Designing a minibinder for a YkuS family protein

The binder covers a surface made of an exposed strand, a neighbouring helix and loops that include the C-terminal tail. This surface belongs to our target, a YkuS family protein from Clostridiaceae. Every structure here is computed, and every verdict on binding is a prediction from the modelled interface rather than a measurement.

Target sequence: MIISVQDNLKEIILNLESLGYNVHKFSEGIPSDVYIYKDEELGLSNLTSHVKTPERGALLINVDNKSMKEILYSINNRTYSPLF

Starting minibinder, 93 residues: GKLYLEIKVSKSKAKKLRRIIRRFREKGLKVKVFAGLDDGTFRYYPYGDISLKDIIKAENKVLVLAESEKVLKELEKILKKDKEIEVKVKEEN

Structure prediction before any mutation:
Amino acid sequence: MIISVQDNLKEIILNLESLGYNVHKFSEGIPSDVYIYKDEELGLSNLTSHVKTPERGALLINVDNKSMKEILYSINNRTYSPLF
Amino acid sequence: GKLYLEIKVSKSKAKKLRRIIRRFREKGLKVKVFAGLDDGTFRYYPYGDISLKDIIKAENKVLVLAESEKVLKELEKILKKDKEIEVKVKEEN
């Protein structure tokens, strides 16, 4: 699982790295399964310019009004089928 | 800001929504689809078919961006032909 995080979300990046996740910044342009962003800053159309997934798509996690615990819950409890 | 569609679809119409999106993409029209979760997370489908499970779990909150306002309005018109599919045009900030 590869996670990309909006560049300025430094605490989230550090926390995920400390927990052993494979984390990159949006600016690195790494195709990822999960994209973590702040909707107040980006919005969906701007966010999708950073998303480079093949047909299976990606999970998009807006961190507005979310604790780190809630972010981890979303990452670990993906219930959607990868079938496309 | 940029326009998008907010779509509410019943469980019985989930397959129809997916088929309509597939037709647009088969014509080469770029449509970006987001299936919303109860926690504000989205499953995003830039190229592949929308999962029926994800449409059903989206609690009738599917969002669509299109390559142009013309394409978006064409999609809106087709979806509105079915009275069981609720479509609203929204503007992002």

In the starting model, the binder's third strand pairs with the target's strand, F42 and Y44 making backbone hydrogen bonds to target L60 and A58. Binder F34 and L65 rest against the target helix at L44. Each mutant is compared with the template, the best design so far. Edits always name binder residues.

1. Which binds more strongly, L37N/R43K/Y47R/L65W or the template? Prediction: the template. On the third strand, K43 keeps arginine's charge but loses its hydrogen bond to the backbone of target R56. N37 trades contact with target Y80 for a hydrogen bond to R78, R47 only grazes target E55, and W65 still covers target L44. No single edit can be blamed.

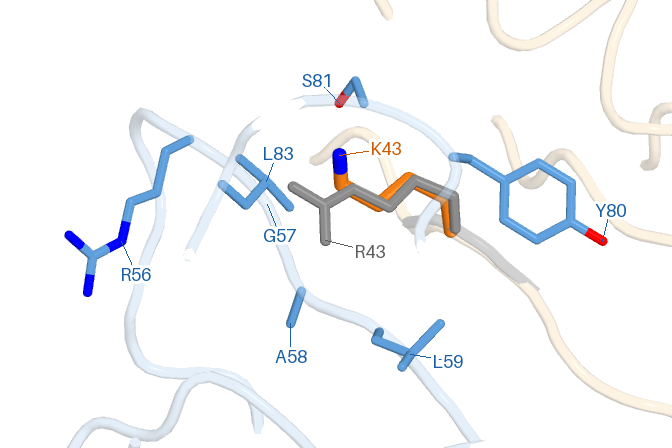
R43K near target R56 and Y80, with the old side chain gray, the new one orange and target residues blue. In every panel, a dashed line is a polar contact in that particular model; the text goes by what most predictions agree on, which may be fewer bonds.

2. How does F34H/K57H/E92D affect the favourability of binding? Prediction: it drops sharply. The mutant cannot be placed reliably, so we reason from the old contacts. Histidine brings polarity where F34 meets target L44, T48 and L60, and the shorter D92 may not reach target L44 and S45, the hydrogen-bond partners of loop residue E92.

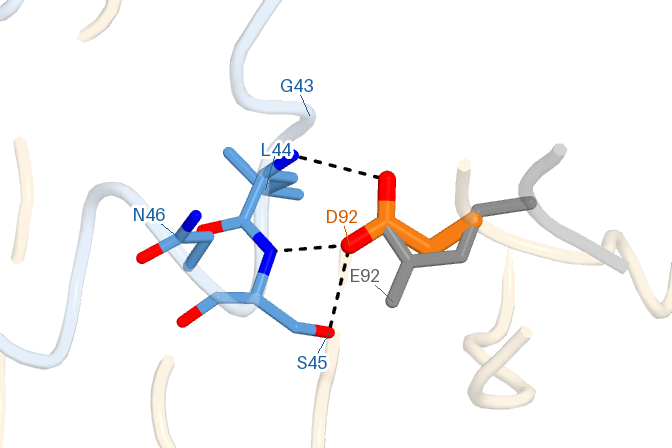
E92D beside target L44 and S45.

3. True or false: does R43V weaken binding? Prediction: true, it becomes weaker. Valine loses the hydrogen bond to target R56 and only brushes Y80. Since this edit stands alone, we can infer that arginine's reach and hydrogen-bonding tip are useful here.

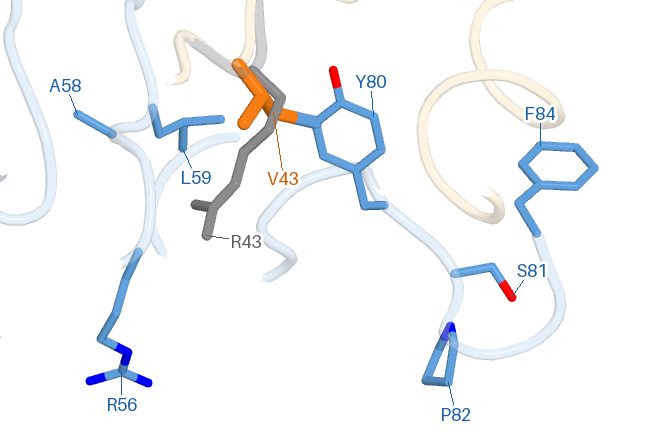
R43V with target R56, A58 and Y80.

4. What affinity change is expected for G40T/R43P/Y47E/L63Y? Prediction: a large decrease. No dependable binding geometry emerges. Proline removes arginine's bond to target R56 and may distort the pairing strand, while loop residue E47 could repel target E55, which the tyrosine touches. Binder G40 and L63 have little contact to lose.

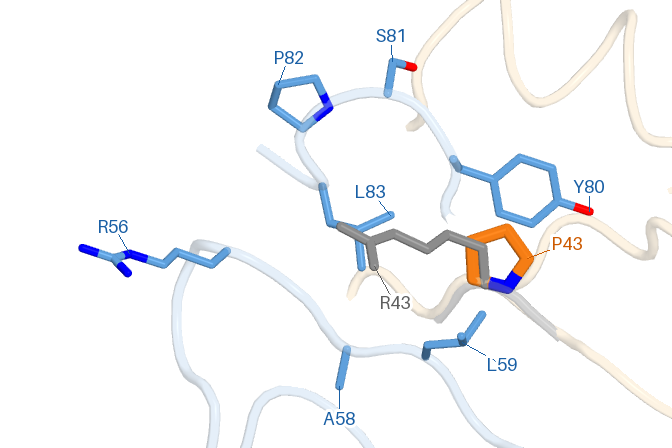
R43P with target R56, L59 and Y80.

5. In what direction, if any, does F34H/F42V/G48K/L63M move binding? Prediction: steeply downward. The new contacts are too uncertain to read. In the template both phenylalanines lie against target L60, so making one polar and the other small plausibly strips away hydrophobic cover.

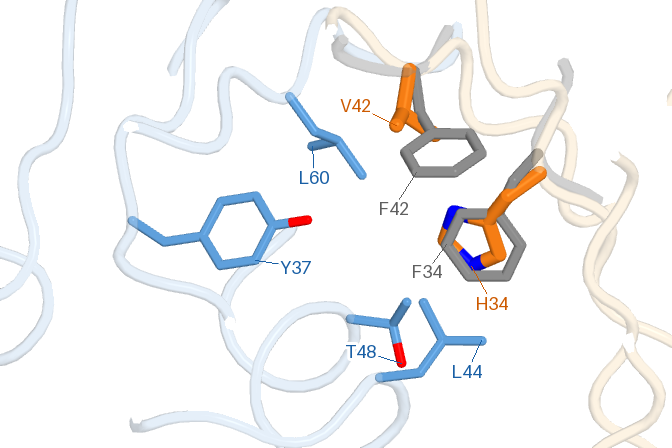
F42V and F34H around target L44, T48 and L60.

6. Following D39V/R43E/D54E, how does the binder compare with the template? Prediction: it binds worse. Loop residue V39 cannot keep aspartate's hydrogen bond to target S74, while E54 stays against target Y80. E43 exchanges the bond to target R56 for a salt bridge with R78, apparently too little to offset the losses.

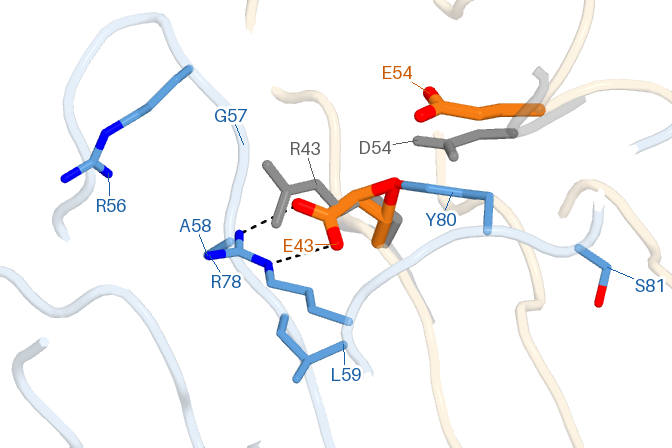
R43E and D54E near target R56, R78 and Y80.

7. Rank K32L/Y44N/S51G against the template: which binds more strongly? Prediction: the template, by far. The mutant finds no trustworthy position. Binder Y44 spans target T48, V51 and L60, a largely nonpolar patch that small, polar asparagine probably cannot cover. Leucine also lacks the amine that lets K32 hydrogen-bond to target T48.

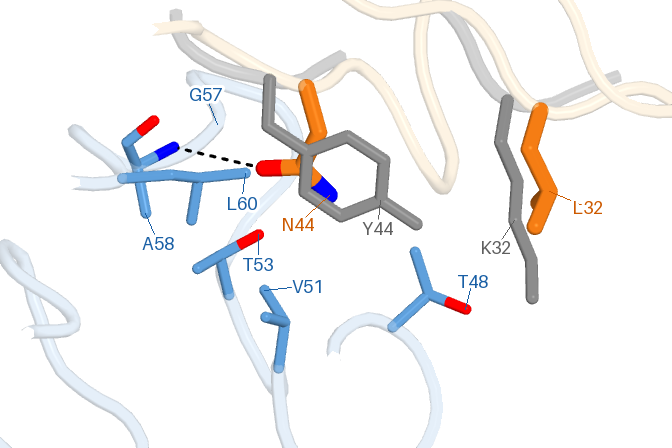
Y44N and K32L beside target T48, V51 and L60.

8. How does K2H affect the favourability of binding? Prediction: it is essentially unaffected. This loop lysine only skims target S45, and histidine makes no lasting contact, so little seems to be at stake. The edit is not kept.

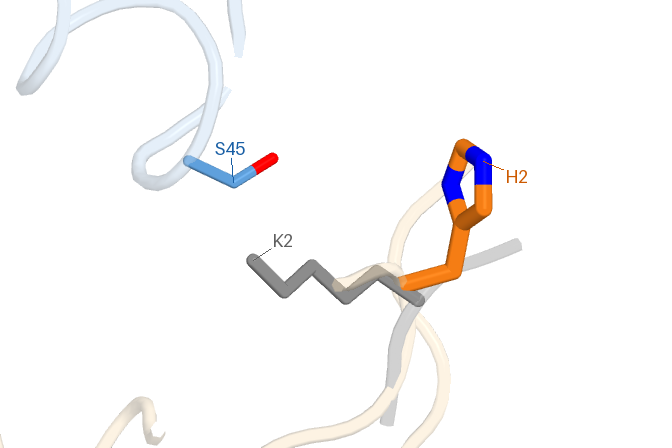
K2H near target S45.

9. True or false: does V9I/K13R/G40S/F42M weaken binding? Prediction: false, it becomes stronger. Where G40 hardly meets the target, loop residue S40 forms a backbone hydrogen bond with target N62 and also bonds to K66, although binder D39 loses its own bond to that lysine. M42 preserves both the pairing and the side-chain contact with target L60. I9 and R13 make no stable target contact. Serine is the tempting explanation, but it is never tested alone. All four edits enter the template.

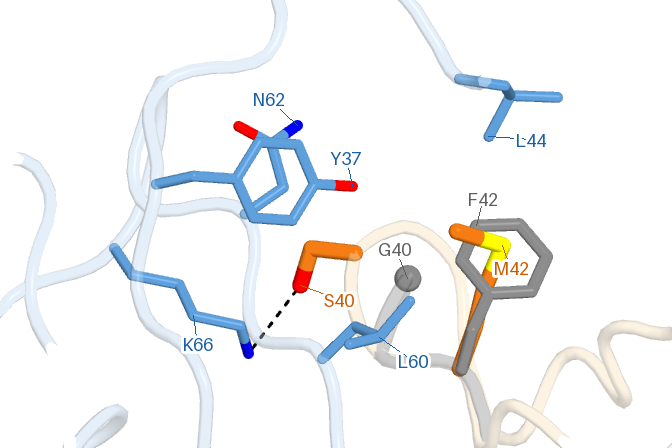
F42M and G40S along target L60, N62 and K66.

10. What affinity change is expected for L37W/T41W/Y44W/S51N? Prediction: a large decrease. In the updated template, L37 engages target R78 and S51 hydrogen-bonds to target S81, and both interactions disappear. W44 keeps the tyrosine's contacts and W41 still meets target L59, so the cost may lie in the loosened hold on the tail.

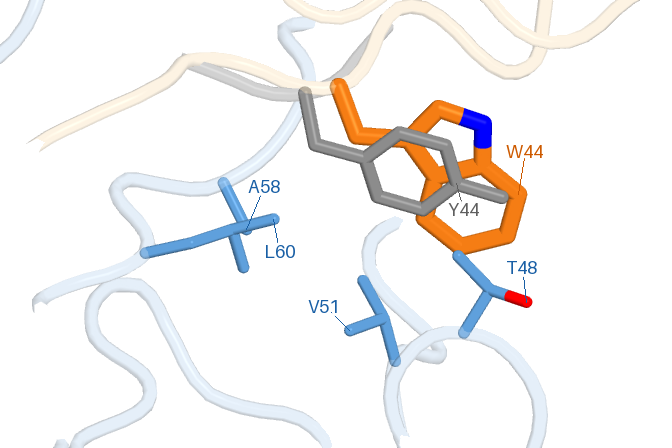
Y44W with target T48, V51 and L60.

11. Which way, if any, does L37K/R43D/S51Y move binding? Prediction: far downward. The template's R43 now bonds to the backbone of target R78 and T79. Aspartate cannot donate such bonds and engages target Y80 instead. K37 leaves target R78, perhaps through charge repulsion, binder D38 loses its salt bridge to that arginine, and Y51 lets go of target S81.

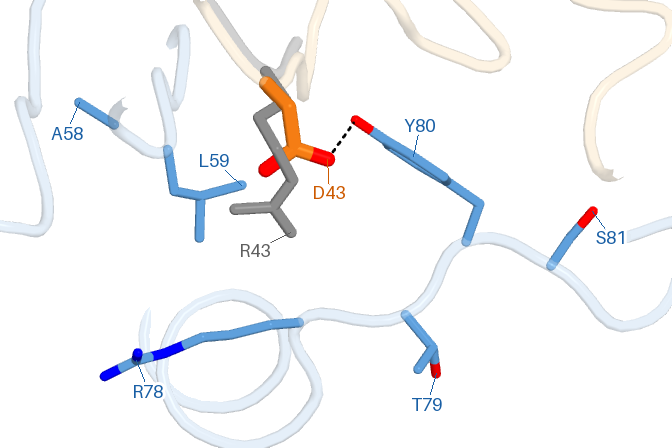
R43D near target R78, T79 and Y80.

12. After K32S/S40T/M42F/R43P, how does binding compare with the template's? Prediction: it is much worse. There is no reliable complex to inspect. F42 merely restores the starting residue, so suspicion falls more on proline in the pairing strand, though the edits at 32 and 40 could also disturb bonds to target T48, N62 and K66.

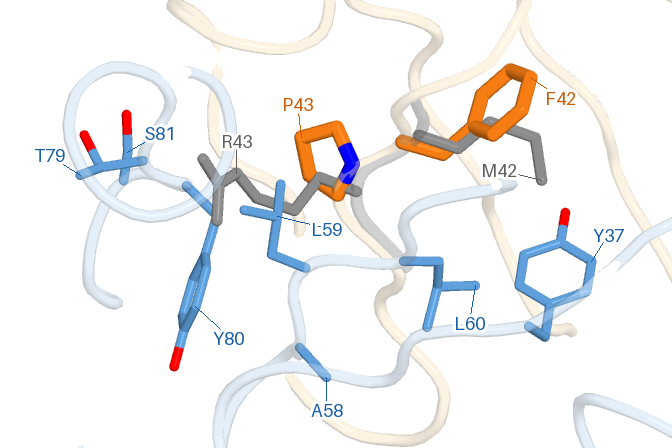
R43P and M42F by target A58, L60 and Y80.

13. Which ranks as the stronger binder, R43W/P46E/L63R/L65E or the template? Prediction: the template, by a wide margin. W43 lies along target G57 to L59 but gives up arginine's hydrogen bonds, and E46 slips off target T53. On the fourth strand, charged residues replace the leucines touching target L44, probably a poor match for that greasy side chain.

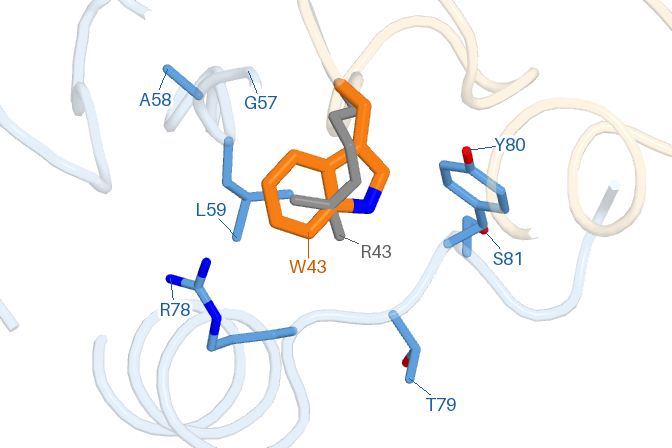
R43W with target G57, A58, L59 and Y80.

14. What does F34L/L52E/K57H do to the favourability of binding? Prediction: it goes up. On the second helix, H57 gains contact with target Y80, while E52 stays clear of the target. Binder R43 shifts its bonding from target R78 to the backbone of R56 and S81. Yet L34 touches the hydrophobic patch more lightly than phenylalanine, and binder K32 releases target T48. Gains near the tail may outweigh these losses. All three edits join the template.

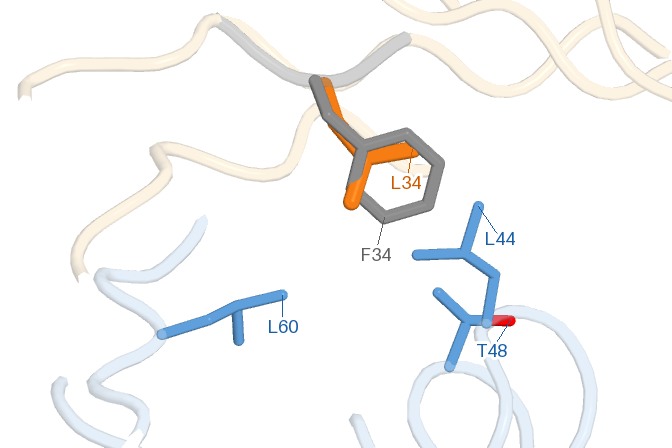
F34L facing target L44, T48 and L60.

15. True or false: does L34A/L37F/D54K weaken binding? Prediction: true, and greatly. A34 loses the remaining touch on target L44, T48 and L60, and F37 moves from target Y80 to L59 and R78. On the second helix, K54 meets target L83 but lacks aspartate's hydrogen bond to S81. Any of these could contribute.

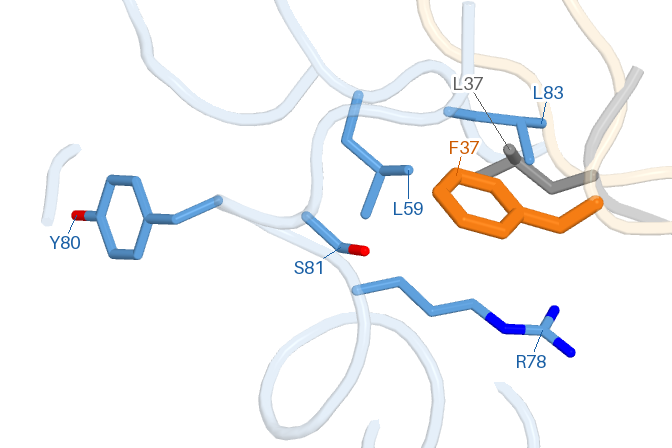
L37F among target L59, R78 and Y80.

16. What affinity change is expected for D38R? Prediction: a large decrease. D38, on the second strand, has no steady partner in this template, but the edit brings a positive charge near target R78. Repulsion is plausible, and binder S40 also loses its packing against target K66, as does R43 its bond to target R56.

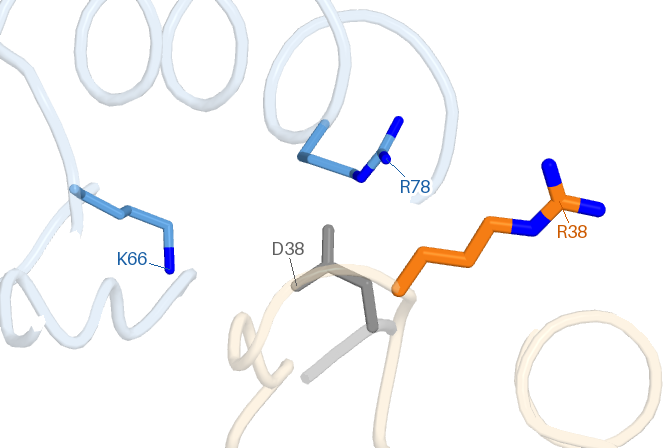
D38R near target K66 and R78.

17. In what direction, if any, does D38P move binding? Prediction: sharply downward. The binder sits differently, with P38 meeting target Y37, L44 and N62, while its L37 leaves target Y80 and its R43 loses the bond to target R56. Proline is uncharged, so repulsion cannot explain both edits at 38. Aspartate may help hold this region in a favourable arrangement.

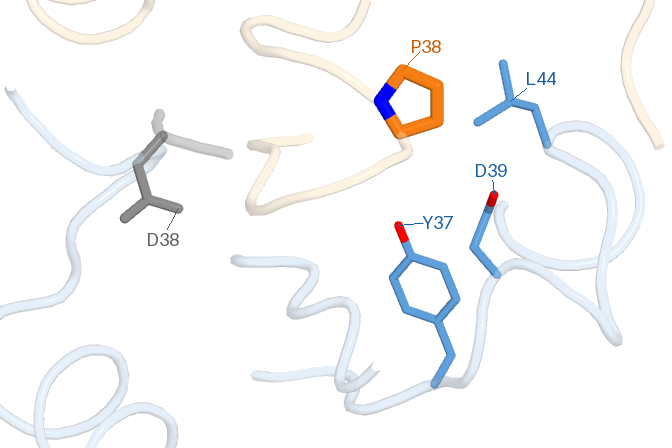
D38P near target Y37 and L44, with the old binder laid onto the new pose.

18. Following L37F/D38N/P46R/D54G, how does the binder compare with the template? Prediction: it binds far worse. Its placement is unresolved, so the cause is uncertain. G54 lacks the side chain that bonds to target S81 and may loosen its helix, N38 removes a negative charge, and F37 alters a contact with target Y80.

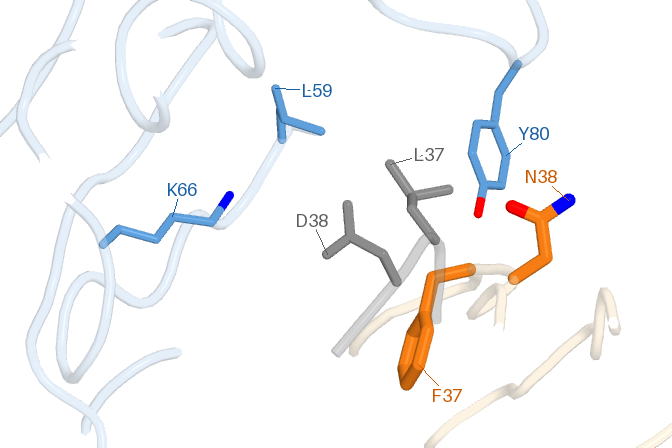
L37F and D38N near target L59, K66 and Y80, with the mutant laid onto the template's pose.

19. Rank G36A against the template: which binds more strongly? Prediction: the mutant. Neither residue steadily touches the target, and the added contact between binder L65 and target S45 hardly explains the result. Alanine may stiffen the second strand, since it allows fewer backbone conformations than glycine. The edit is kept.

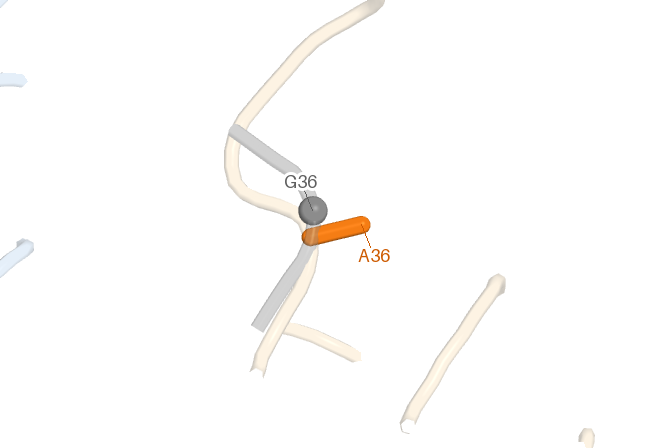
G36A, with no target residue close enough to be drawn.

The best design carries V9I/K13R/F34L/G36A/G40S/F42M/L52E/K57H. It is predicted to bind far better than the start, and its interface is modelled with confidence.

Final sequence: GKLYLEIKISKSRAKKLRRIIRRFREKGLKVKVLAALDDSTMRYYPYGDISEKDIIHAENKVLVLAESEKVLKELEKILKKDKEIEVKVKEEN

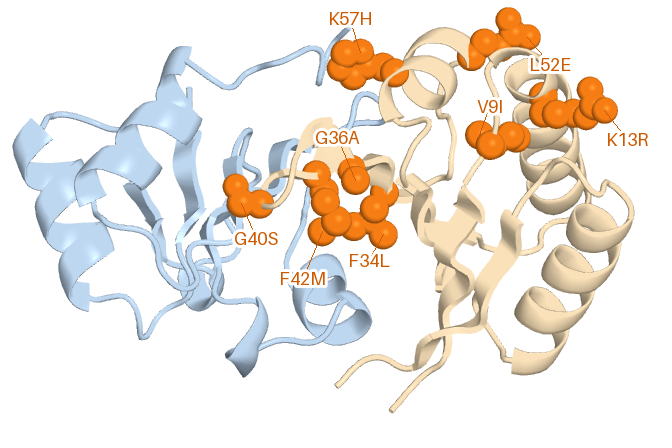
The final complex, with the target pale blue, the binder pale orange and side chains that differ from the start as orange spheres.

So what does this target want? The predictions favour backbone pairing of binder S40, M42 and Y44 with target N62, L60 and A58, using a small polar residue at 40, a hydrophobic one at 42 and an aromatic at 44. They favour arginine at 43, long enough to donate hydrogen bonds to the backbone of target R56 and P82, and aspartate at 38, which forms a salt bridge with target R78 in the final model. Around the target helix, binder Y4 and L65 give L44 nonpolar cover, while binder K32 and E92 supply hydrogen bonds. Away from direct contact, alanine is preferred to glycine at 36.

The clearest things to avoid, on these predictions, are valine at 43 and arginine or proline at 38. Combined edits also argue, less directly, against the other replacements tried at 43 and against polar or charged side chains at 34, 44, 63 and 65, which face the target's hydrophobic patch.